Interviewer: The target is a DUF433 domain-containing protein from the Terrabacteria group: MIARQPGIRRGRPILAGTSVSVNRIVRWHKQGIAPEEIGRRIGHVSIAQIYAALTYYHANREAVEADMAGEDEEADRLEQEWYEAERGQR

The starting nanobody, numbered sequentially along its chain, is: QWQLVESGGGLVQAGGSLRLSCTASGFDFYINRMGWYRQTAGNEREWVAFIRENGTTKYADSVKGRFTISRDNAKNTVYLQMNSLKPEDTAVYYCATIELGDGLSQSWGQGTPVTVSS

In silico complex, binder last:
Amino acid sequence: MIARQPGIRRGRPILAGTSVSVNRIVRWHKQGIAPEEIGRRIGHVSIAQIYAALTYYHANREAVEADMAGEDEEADRLEQEWYEAERGQR
Amino acid sequence: QWQLVESGGGLVQAGGSLRLSCTASGFDFYINRMGWYRQTAGNEREWVAFIRENGTTKYADSVKGRFTISRDNAKNTVYLQMNSLKPEDTAVYYCATIELGDGLSQSWGQGTPVTVSS
């Protein structure tokens, strides 16, 4: 149920047959969104796939957390570039 | 692919208020970062306000204390409440998103014009 494919989410773990990453499911989960609600909002994945992602996260917590931290750093850099471009820079 | 639709712009007198809305289509709204930008004719886009997935906000100095960004994740909507409007706030206002998780991806709406008359 969990797969990696080159060219999809940069090879991050995904729900097999989709482009939905484990990281995205875990981020919803950390915001307190119930698995049933996550499934309703995505609309094309099963509840079994949602629980498979959460199971994968708990089995691979350190690696998933490190990867999500790297994603956050990339987003922070984009945000900073917006501020720096607006303000000018050296 | 994200679609963003801004609304709520219009003509208002200085000192007045407007509330802009941006409705997003996409299943990742809860985890995306959302922002508002504005542009006058002939100038680059200027960021106005930003809201992160965890609710943390940031504002440009020129609007701090007057504008408030908020989000309603259940409605896939981000808002910009603009109070104490000044003529220099006149611009086309754009909603934007940053999608996490697959490299950085940005999407922009088509804009909603705001005119503040003195």

Designer: Every structure and binding outcome here is a computational prediction, and none comes from an assay.

Interviewer: The first candidate changes the binder's phenylalanine 27 to glutamate and tyrosine 30 to glutamine, both in CDR1. What happens?

Designer: Predicted binding is stronger, making this the running best. Phe27 lay against target Ile42, while Glu27 forms a salt bridge with target Arg24. Gln30 gives up the tyrosine's contacts with target Ile33 and Arg41 but still meets Trp28 and hydrogen-bonds to Gln31. The binder also shifts, and neither swap can take sole credit.

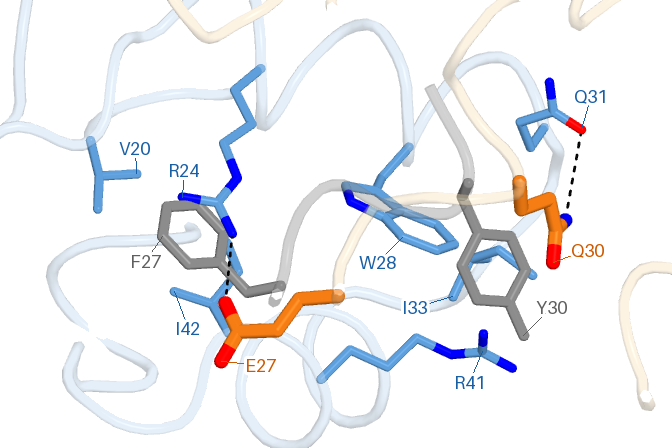
Phenylalanine 27 to glutamate and tyrosine 30 to glutamine, with old side chains gray, new ones orange, and target residues including Arg24, Trp28 and Gln31 blue. These views use one predicted model apiece and draw its polar contacts as dashes; the discussion ignores those that don't recur across predictions.

Interviewer: What about glutamine 30 to tyrosine with glutamine 106 to leucine, in CDR3?

Designer: That pair comes out behind and is dropped. Gln30 touched target Trp28 and Gln31, while Gln106 met target Trp82 and hydrogen-bonded to the backbone of Leu78. The candidate cannot be placed reliably, so its new contacts are unknown.

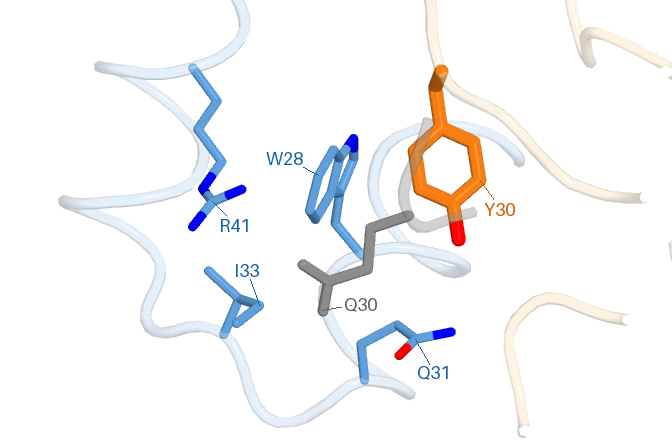
Glutamine 30 to tyrosine, overlaid on the earlier pose near target Trp28 and Gln31.

Interviewer: And phenylalanine 50 to histidine, in CDR2, with serine 105 to threonine, in CDR3?

Designer: They are predicted to improve binding, and both stay. Phe50 simply rested against target Glu79, whereas His50 adds a hydrogen bond, plausibly suiting that carboxylate better. Binder Arg52 also trades salt bridges with target Asp76 and Glu79 for one with Asp72. Neither residue at 105 makes lasting contact.

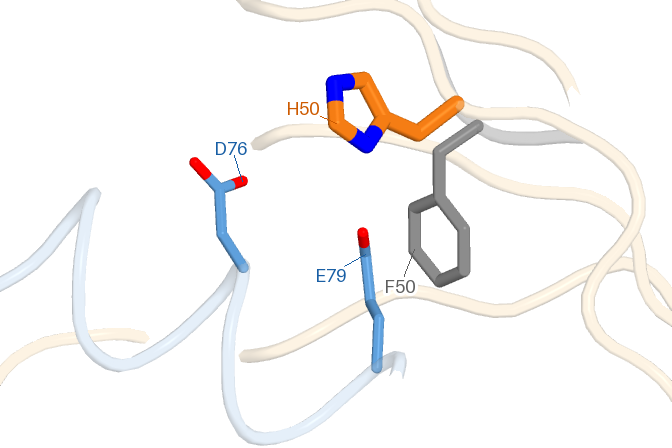
Phenylalanine 50 to histidine, beside target Asp76 and Glu79.

Interviewer: How does isoleucine 31 to leucine fare in CDR1?

Designer: It scores far below the running best, so Ile31 stays. Both side chains contact target Arg27 and Trp28, and leucine adds Arg24. Elsewhere, binder Trp47 loses target Glu79, and binder Arg52 moves from target Asp72 to Asp76. Perhaps the different branching disturbs how the whole binder sits.

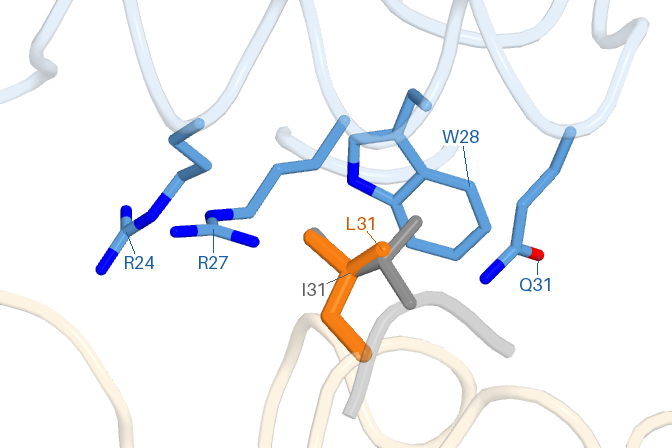
Isoleucine 31 to leucine, with target Arg24, Arg27 and Trp28.

Interviewer: What of arginine 33 to lysine, in CDR1, with glycine 103 to valine, in CDR3?

Designer: Predicted binding is much weaker, and neither is kept. Arg33 formed salt bridges with target Asp72, Asp76 and Glu79, while Gly103 grazed target Arg10. Lysine may not span those acids as arginine's broad tip does, but there is no dependable structure, and valine could also be responsible.

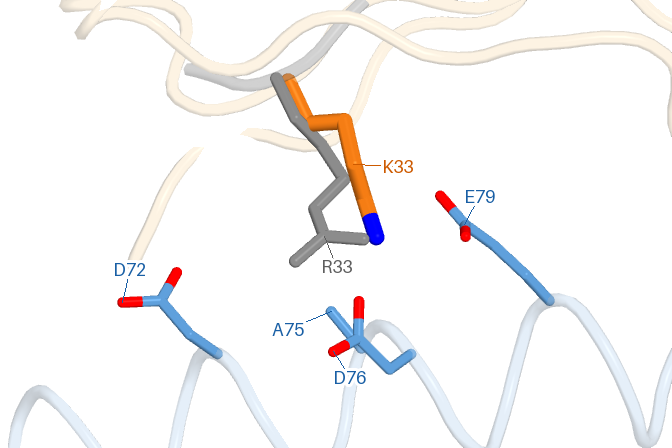
Arginine 33 to lysine, overlaid on the earlier pose near target Asp72, Asp76 and Glu79.

Interviewer: What does leucine 104 to histidine do in CDR3?

Designer: Predicted binding is about unchanged, so leucine remains. Leu104 sat against target Glu74 and Leu78, while histidine only brushes those and Arg10. That packing seems to be dispensable.

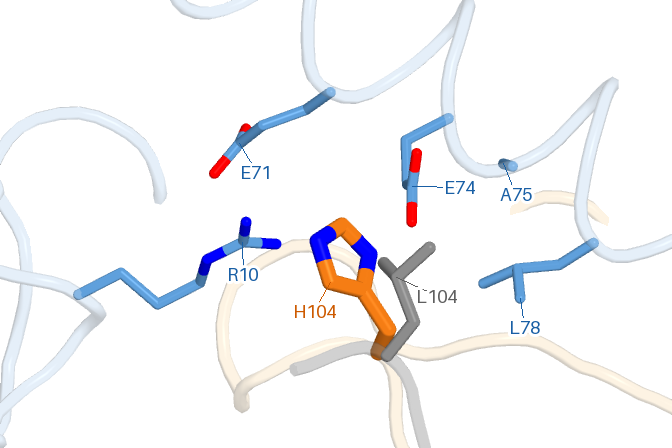
Leucine 104 to histidine, near target Arg10, Glu74 and Leu78.

Interviewer: And glutamate 53 to aspartate, in CDR2?

Designer: This is expected to help, and it joins the running best. Glu53 put its negative charge near target Asp72. The shorter aspartate forms a salt bridge with target Arg27 and keeps the backbone hydrogen bond to Gln31. Exchanging repulsion for attraction probably explains the gain.

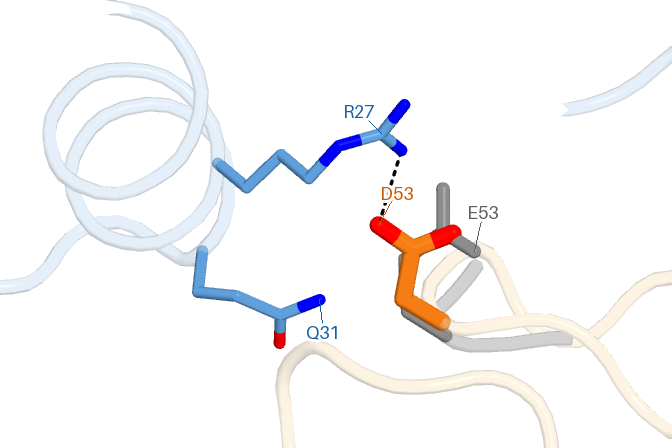
Glutamate 53 to aspartate, beside target Arg27 and Gln31.

Interviewer: On that background, how does leucine 104 to histidine fare?

Designer: It comes out about level and is not adopted. This time histidine preserves leucine's packing with target Glu74 and Leu78 and hydrogen-bonds to Arg10. An exposed hydrogen bond may gain little, since it replaces bonds to water.

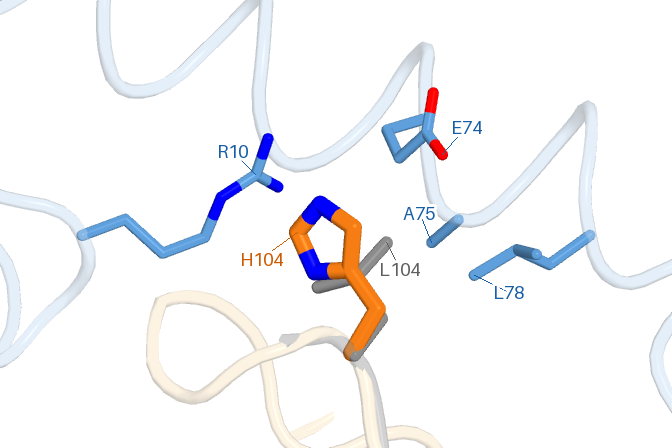
Leucine 104 to histidine, with target Arg10, Glu74, Ala75 and Leu78.

Interviewer: What about leucine 100 to phenylalanine and leucine 104 to tryptophan, both in CDR3?

Designer: The prediction hardly moves, so both leucines stay. Position 100 exchanges packing against target Glu71 for a backbone hydrogen bond to Arg9. Trp104 retains target Glu74 and Leu78, adds Ala75 and hydrogen-bonds to Glu74. The extra bulk seems tolerated but unrewarded.

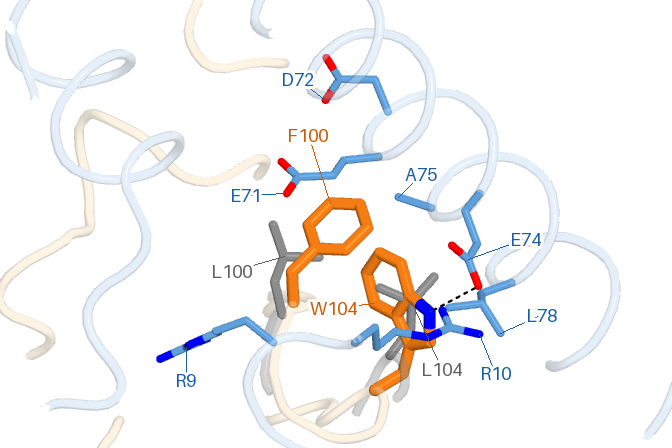
Leucine 100 to phenylalanine and leucine 104 to tryptophan, near target Arg9, Glu71, Glu74 and Leu78.

Interviewer: And aspartate 53 to serine with aspartate 102 to proline, in CDR3?

Designer: Together they are predicted to impair binding and are discarded. Ser53 loses the salt bridge to target Arg27 and scarcely reaches Gln31. Pro102 rests on target Arg9, which Asp102 only skimmed. The lost bridge is a plausible cause, though proline's rigidity could contribute.

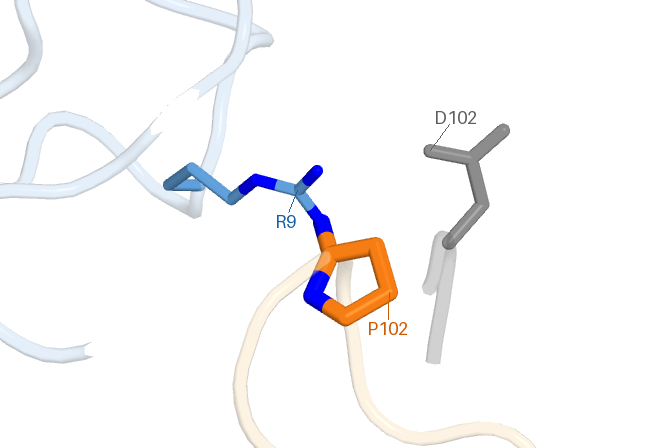
Aspartate 102 to proline near target Arg9, with the old binder overlaid on the new pose.

Interviewer: What comes of glycine 101 to alanine with threonine 105 to serine, in CDR3?

Designer: The candidate roughly ties with the running best, which stands. Gly101 lightly touched target Arg9 and Arg10. Alanine makes a backbone hydrogen bond to that Arg9 and meets target Arg24, without evident benefit. Position 105 still has no steady partner.

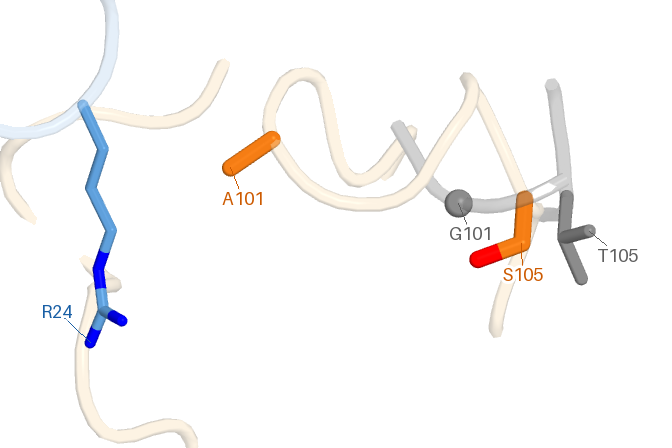
Glycine 101 to alanine and threonine 105 to serine, with target Arg24 and the old binder overlaid on the new pose.

Interviewer: And threonine 105 to serine alone?

Designer: Predicted binding is much the same, and Thr105 remains. Neither side chain holds a contact with the target. Since undoing this swap costs nothing apparent, His50 probably supplied the earlier gain when the two arrived together.

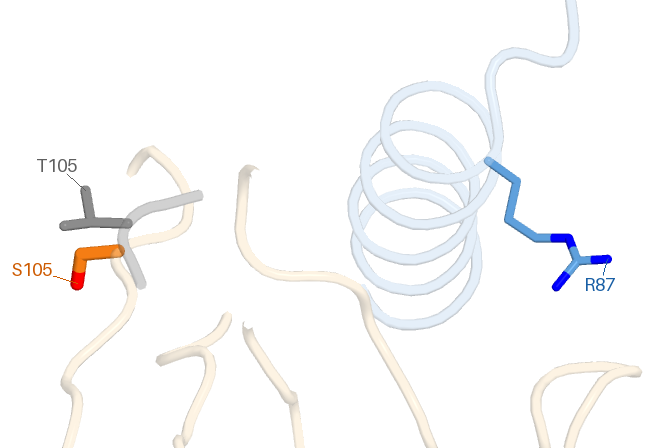
Threonine 105 to serine, with target Arg87.

Interviewer: How about isoleucine 31 to tyrosine?

Designer: It is expected to hurt badly and is rejected. Isoleucine fitted against target Arg27 and Trp28, where a large ring may lack room. No trustworthy pose emerges to confirm that.

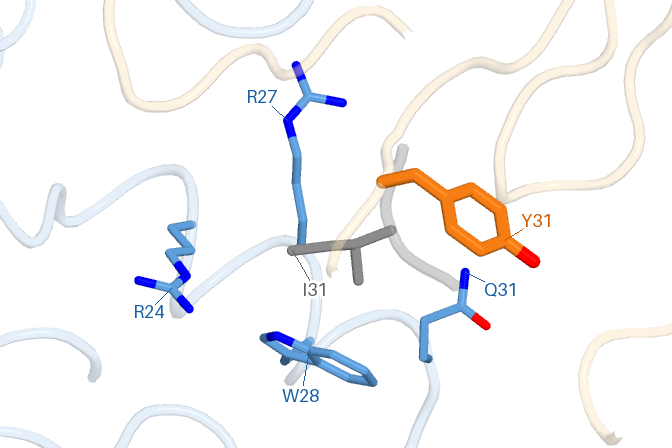
Isoleucine 31 to tyrosine, overlaid on the earlier pose near target Arg27 and Trp28.

Interviewer: What does threonine 105 to asparagine do?

Designer: It scores about even, so threonine stays. Asparagine likewise finds no stable target contact, suggesting that this position contributes little.

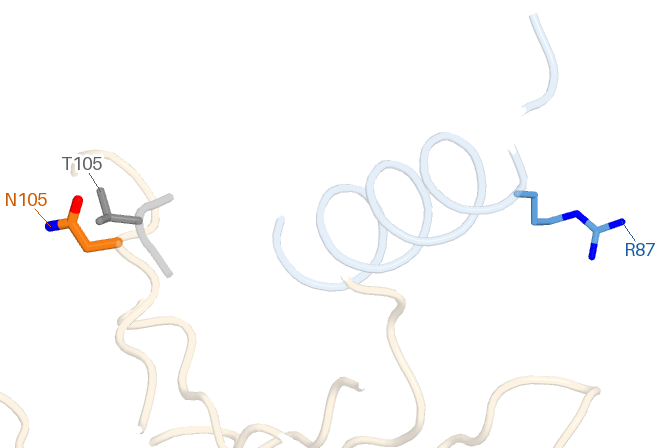
Threonine 105 to asparagine, with target Arg87.

Interviewer: And glutamine 106 to valine?

Designer: It comes out ahead in the prediction and is carried forward. By now Gln106 only grazed target Trp82, and valine just brushes target Leu78 and Glu86. Such faint contacts do not explain the gain.

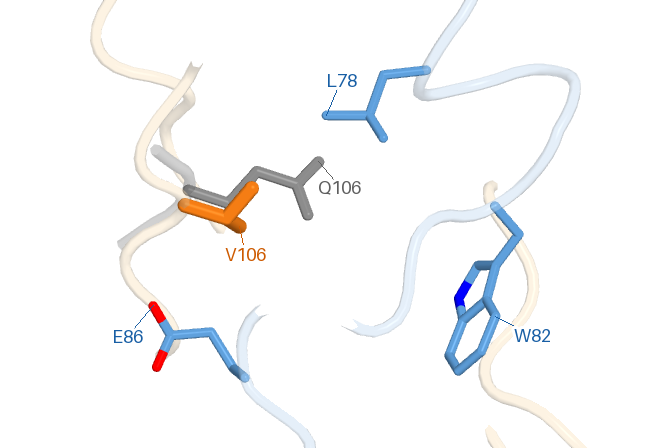
Glutamine 106 to valine, near target Leu78, Trp82 and Glu86.

Interviewer: What about aspartate 28 to tyrosine with isoleucine 31 to histidine, in CDR1?

Designer: Predicted binding is far weaker, so both are dropped. They remove the acid that paired with target Arg24 and the isoleucine lying against target Arg27 and Trp28. Either loss could matter, and the new arrangement is too uncertain to interpret.

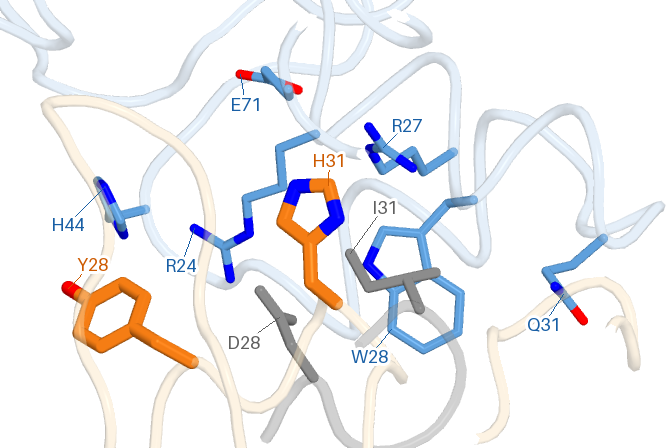
Aspartate 28 to tyrosine and isoleucine 31 to histidine, overlaid on the earlier pose near target Arg24, Arg27 and Trp28.

Interviewer: How do arginine 33 to leucine and glycine 103 to glutamine fare?

Designer: They come out far behind, and the running best holds. Leucine cannot replace arginine's salt bridges to target Asp72, Asp76 and Glu79. However, no reliable pose results, and Gly103, beside target Arg10, again changes too, so lost loop flexibility remains another explanation.

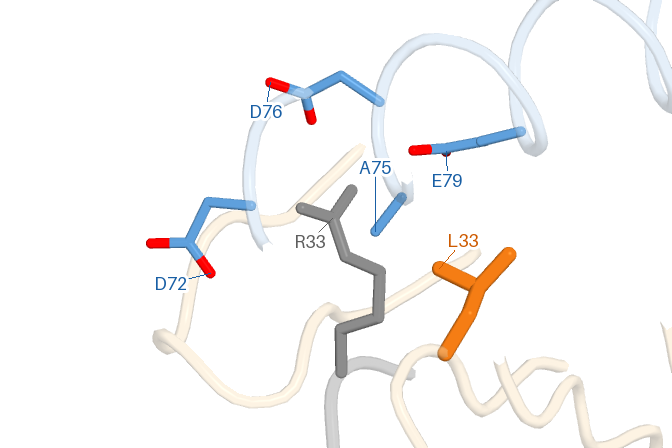
Arginine 33 to leucine, with target Asp72, Asp76 and Glu79.

Interviewer: And glutamine 30 to tyrosine by itself?

Designer: It is predicted to impair binding, so Gln30 stays. Tyrosine packs more widely, adding target Ile33 and Arg41, but glutamine's hydrogen bonds to target Gln31 and Arg41 give way to a backbone bond to Gln31. Polar pairing appears to matter more here than coverage.

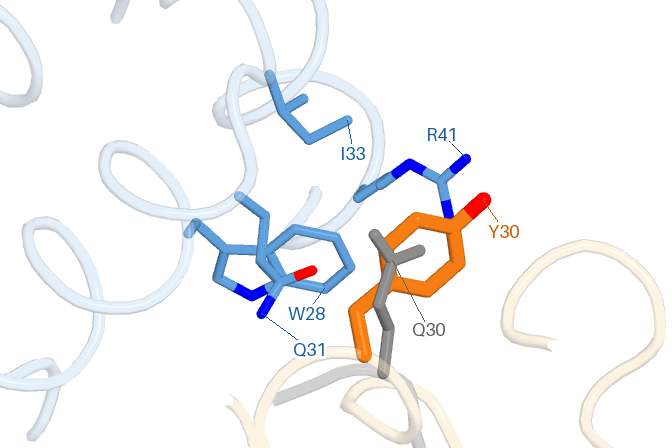
Glutamine 30 to tyrosine, among target Trp28, Gln31, Ile33 and Arg41.

Interviewer: What happens with histidine 50 to asparagine?

Designer: It scores below the running best and is not kept. Both residues lie against target Glu79 and hydrogen-bond to it, so the contacts leave the difference unexplained.

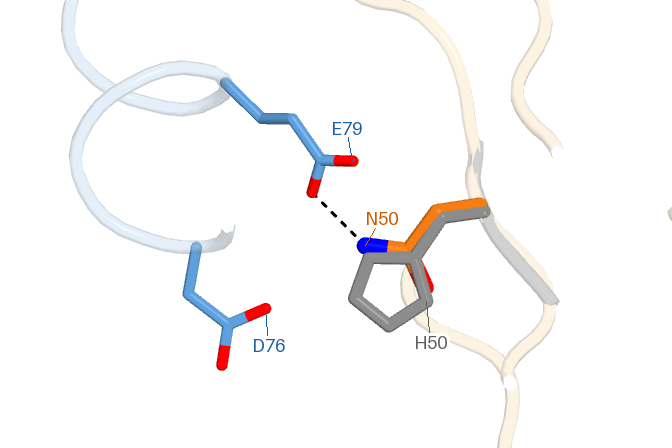
Histidine 50 to asparagine, beside target Asp76 and Glu79.

Interviewer: Which design is best overall?

Designer: The one carrying Glu27, Gln30, His50, Asp53, Thr105 and Val106. Its predicted binding is much stronger than the starting design's, and its interface is confidently modelled. Its sequence is: QWQLVESGGGLVQAGGSLRLSCTASGEDFQINRMGWYRQTAGNEREWVAHIRDNGTTKYADSVKGRFTISRDNAKNTVYLQMNSLKPEDTAVYYCATIELGDGLTVSWGQGTPVTVSS

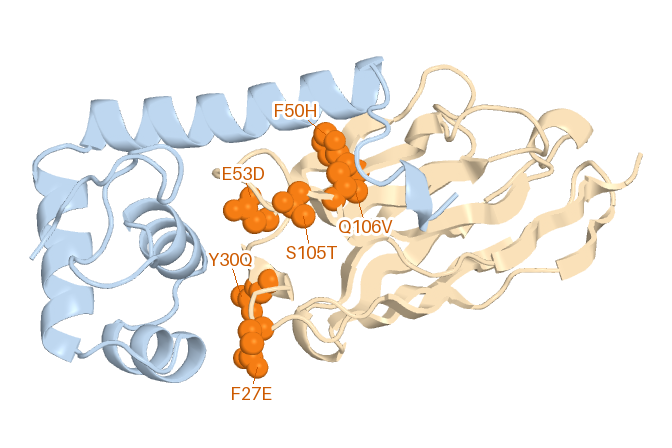
The whole final complex, with the target pale blue, the binder pale orange and side chains that differ from the start as orange spheres.

Interviewer: What does this target want from a binder?

Designer: The predictions favor matching two helical patches. On the one bearing target Arg24, Arg27, Trp28 and Gln31, they favor isoleucine at binder position 31, hydrogen-bonding glutamine at 30, and aspartates at 28 and 53 to meet the arginines. Asp28 is never changed alone, and neither is Glu27, whose early salt bridge is absent from the final interface.

On the acidic patch of target Asp72, Asp76 and Glu79, they favor the binder's positive Arg33 and Arg52 and a polar histidine ring at 50. The case for Arg52 rests on contacts alone, and Arg33 is best kept together with Gly103, since their effects are not separated. Valine is preferred to glutamine at binder position 106, while 100, 101, 104 and 105 tolerate the swaps tried without benefit.

The predictions argue against reshaping binder Ile31, even to leucine, and against tyrosine at 30, asparagine at 50, or a longer acid at 53 that approaches target Asp72. Side-chain shape and charge placement appear to count for more than added contact.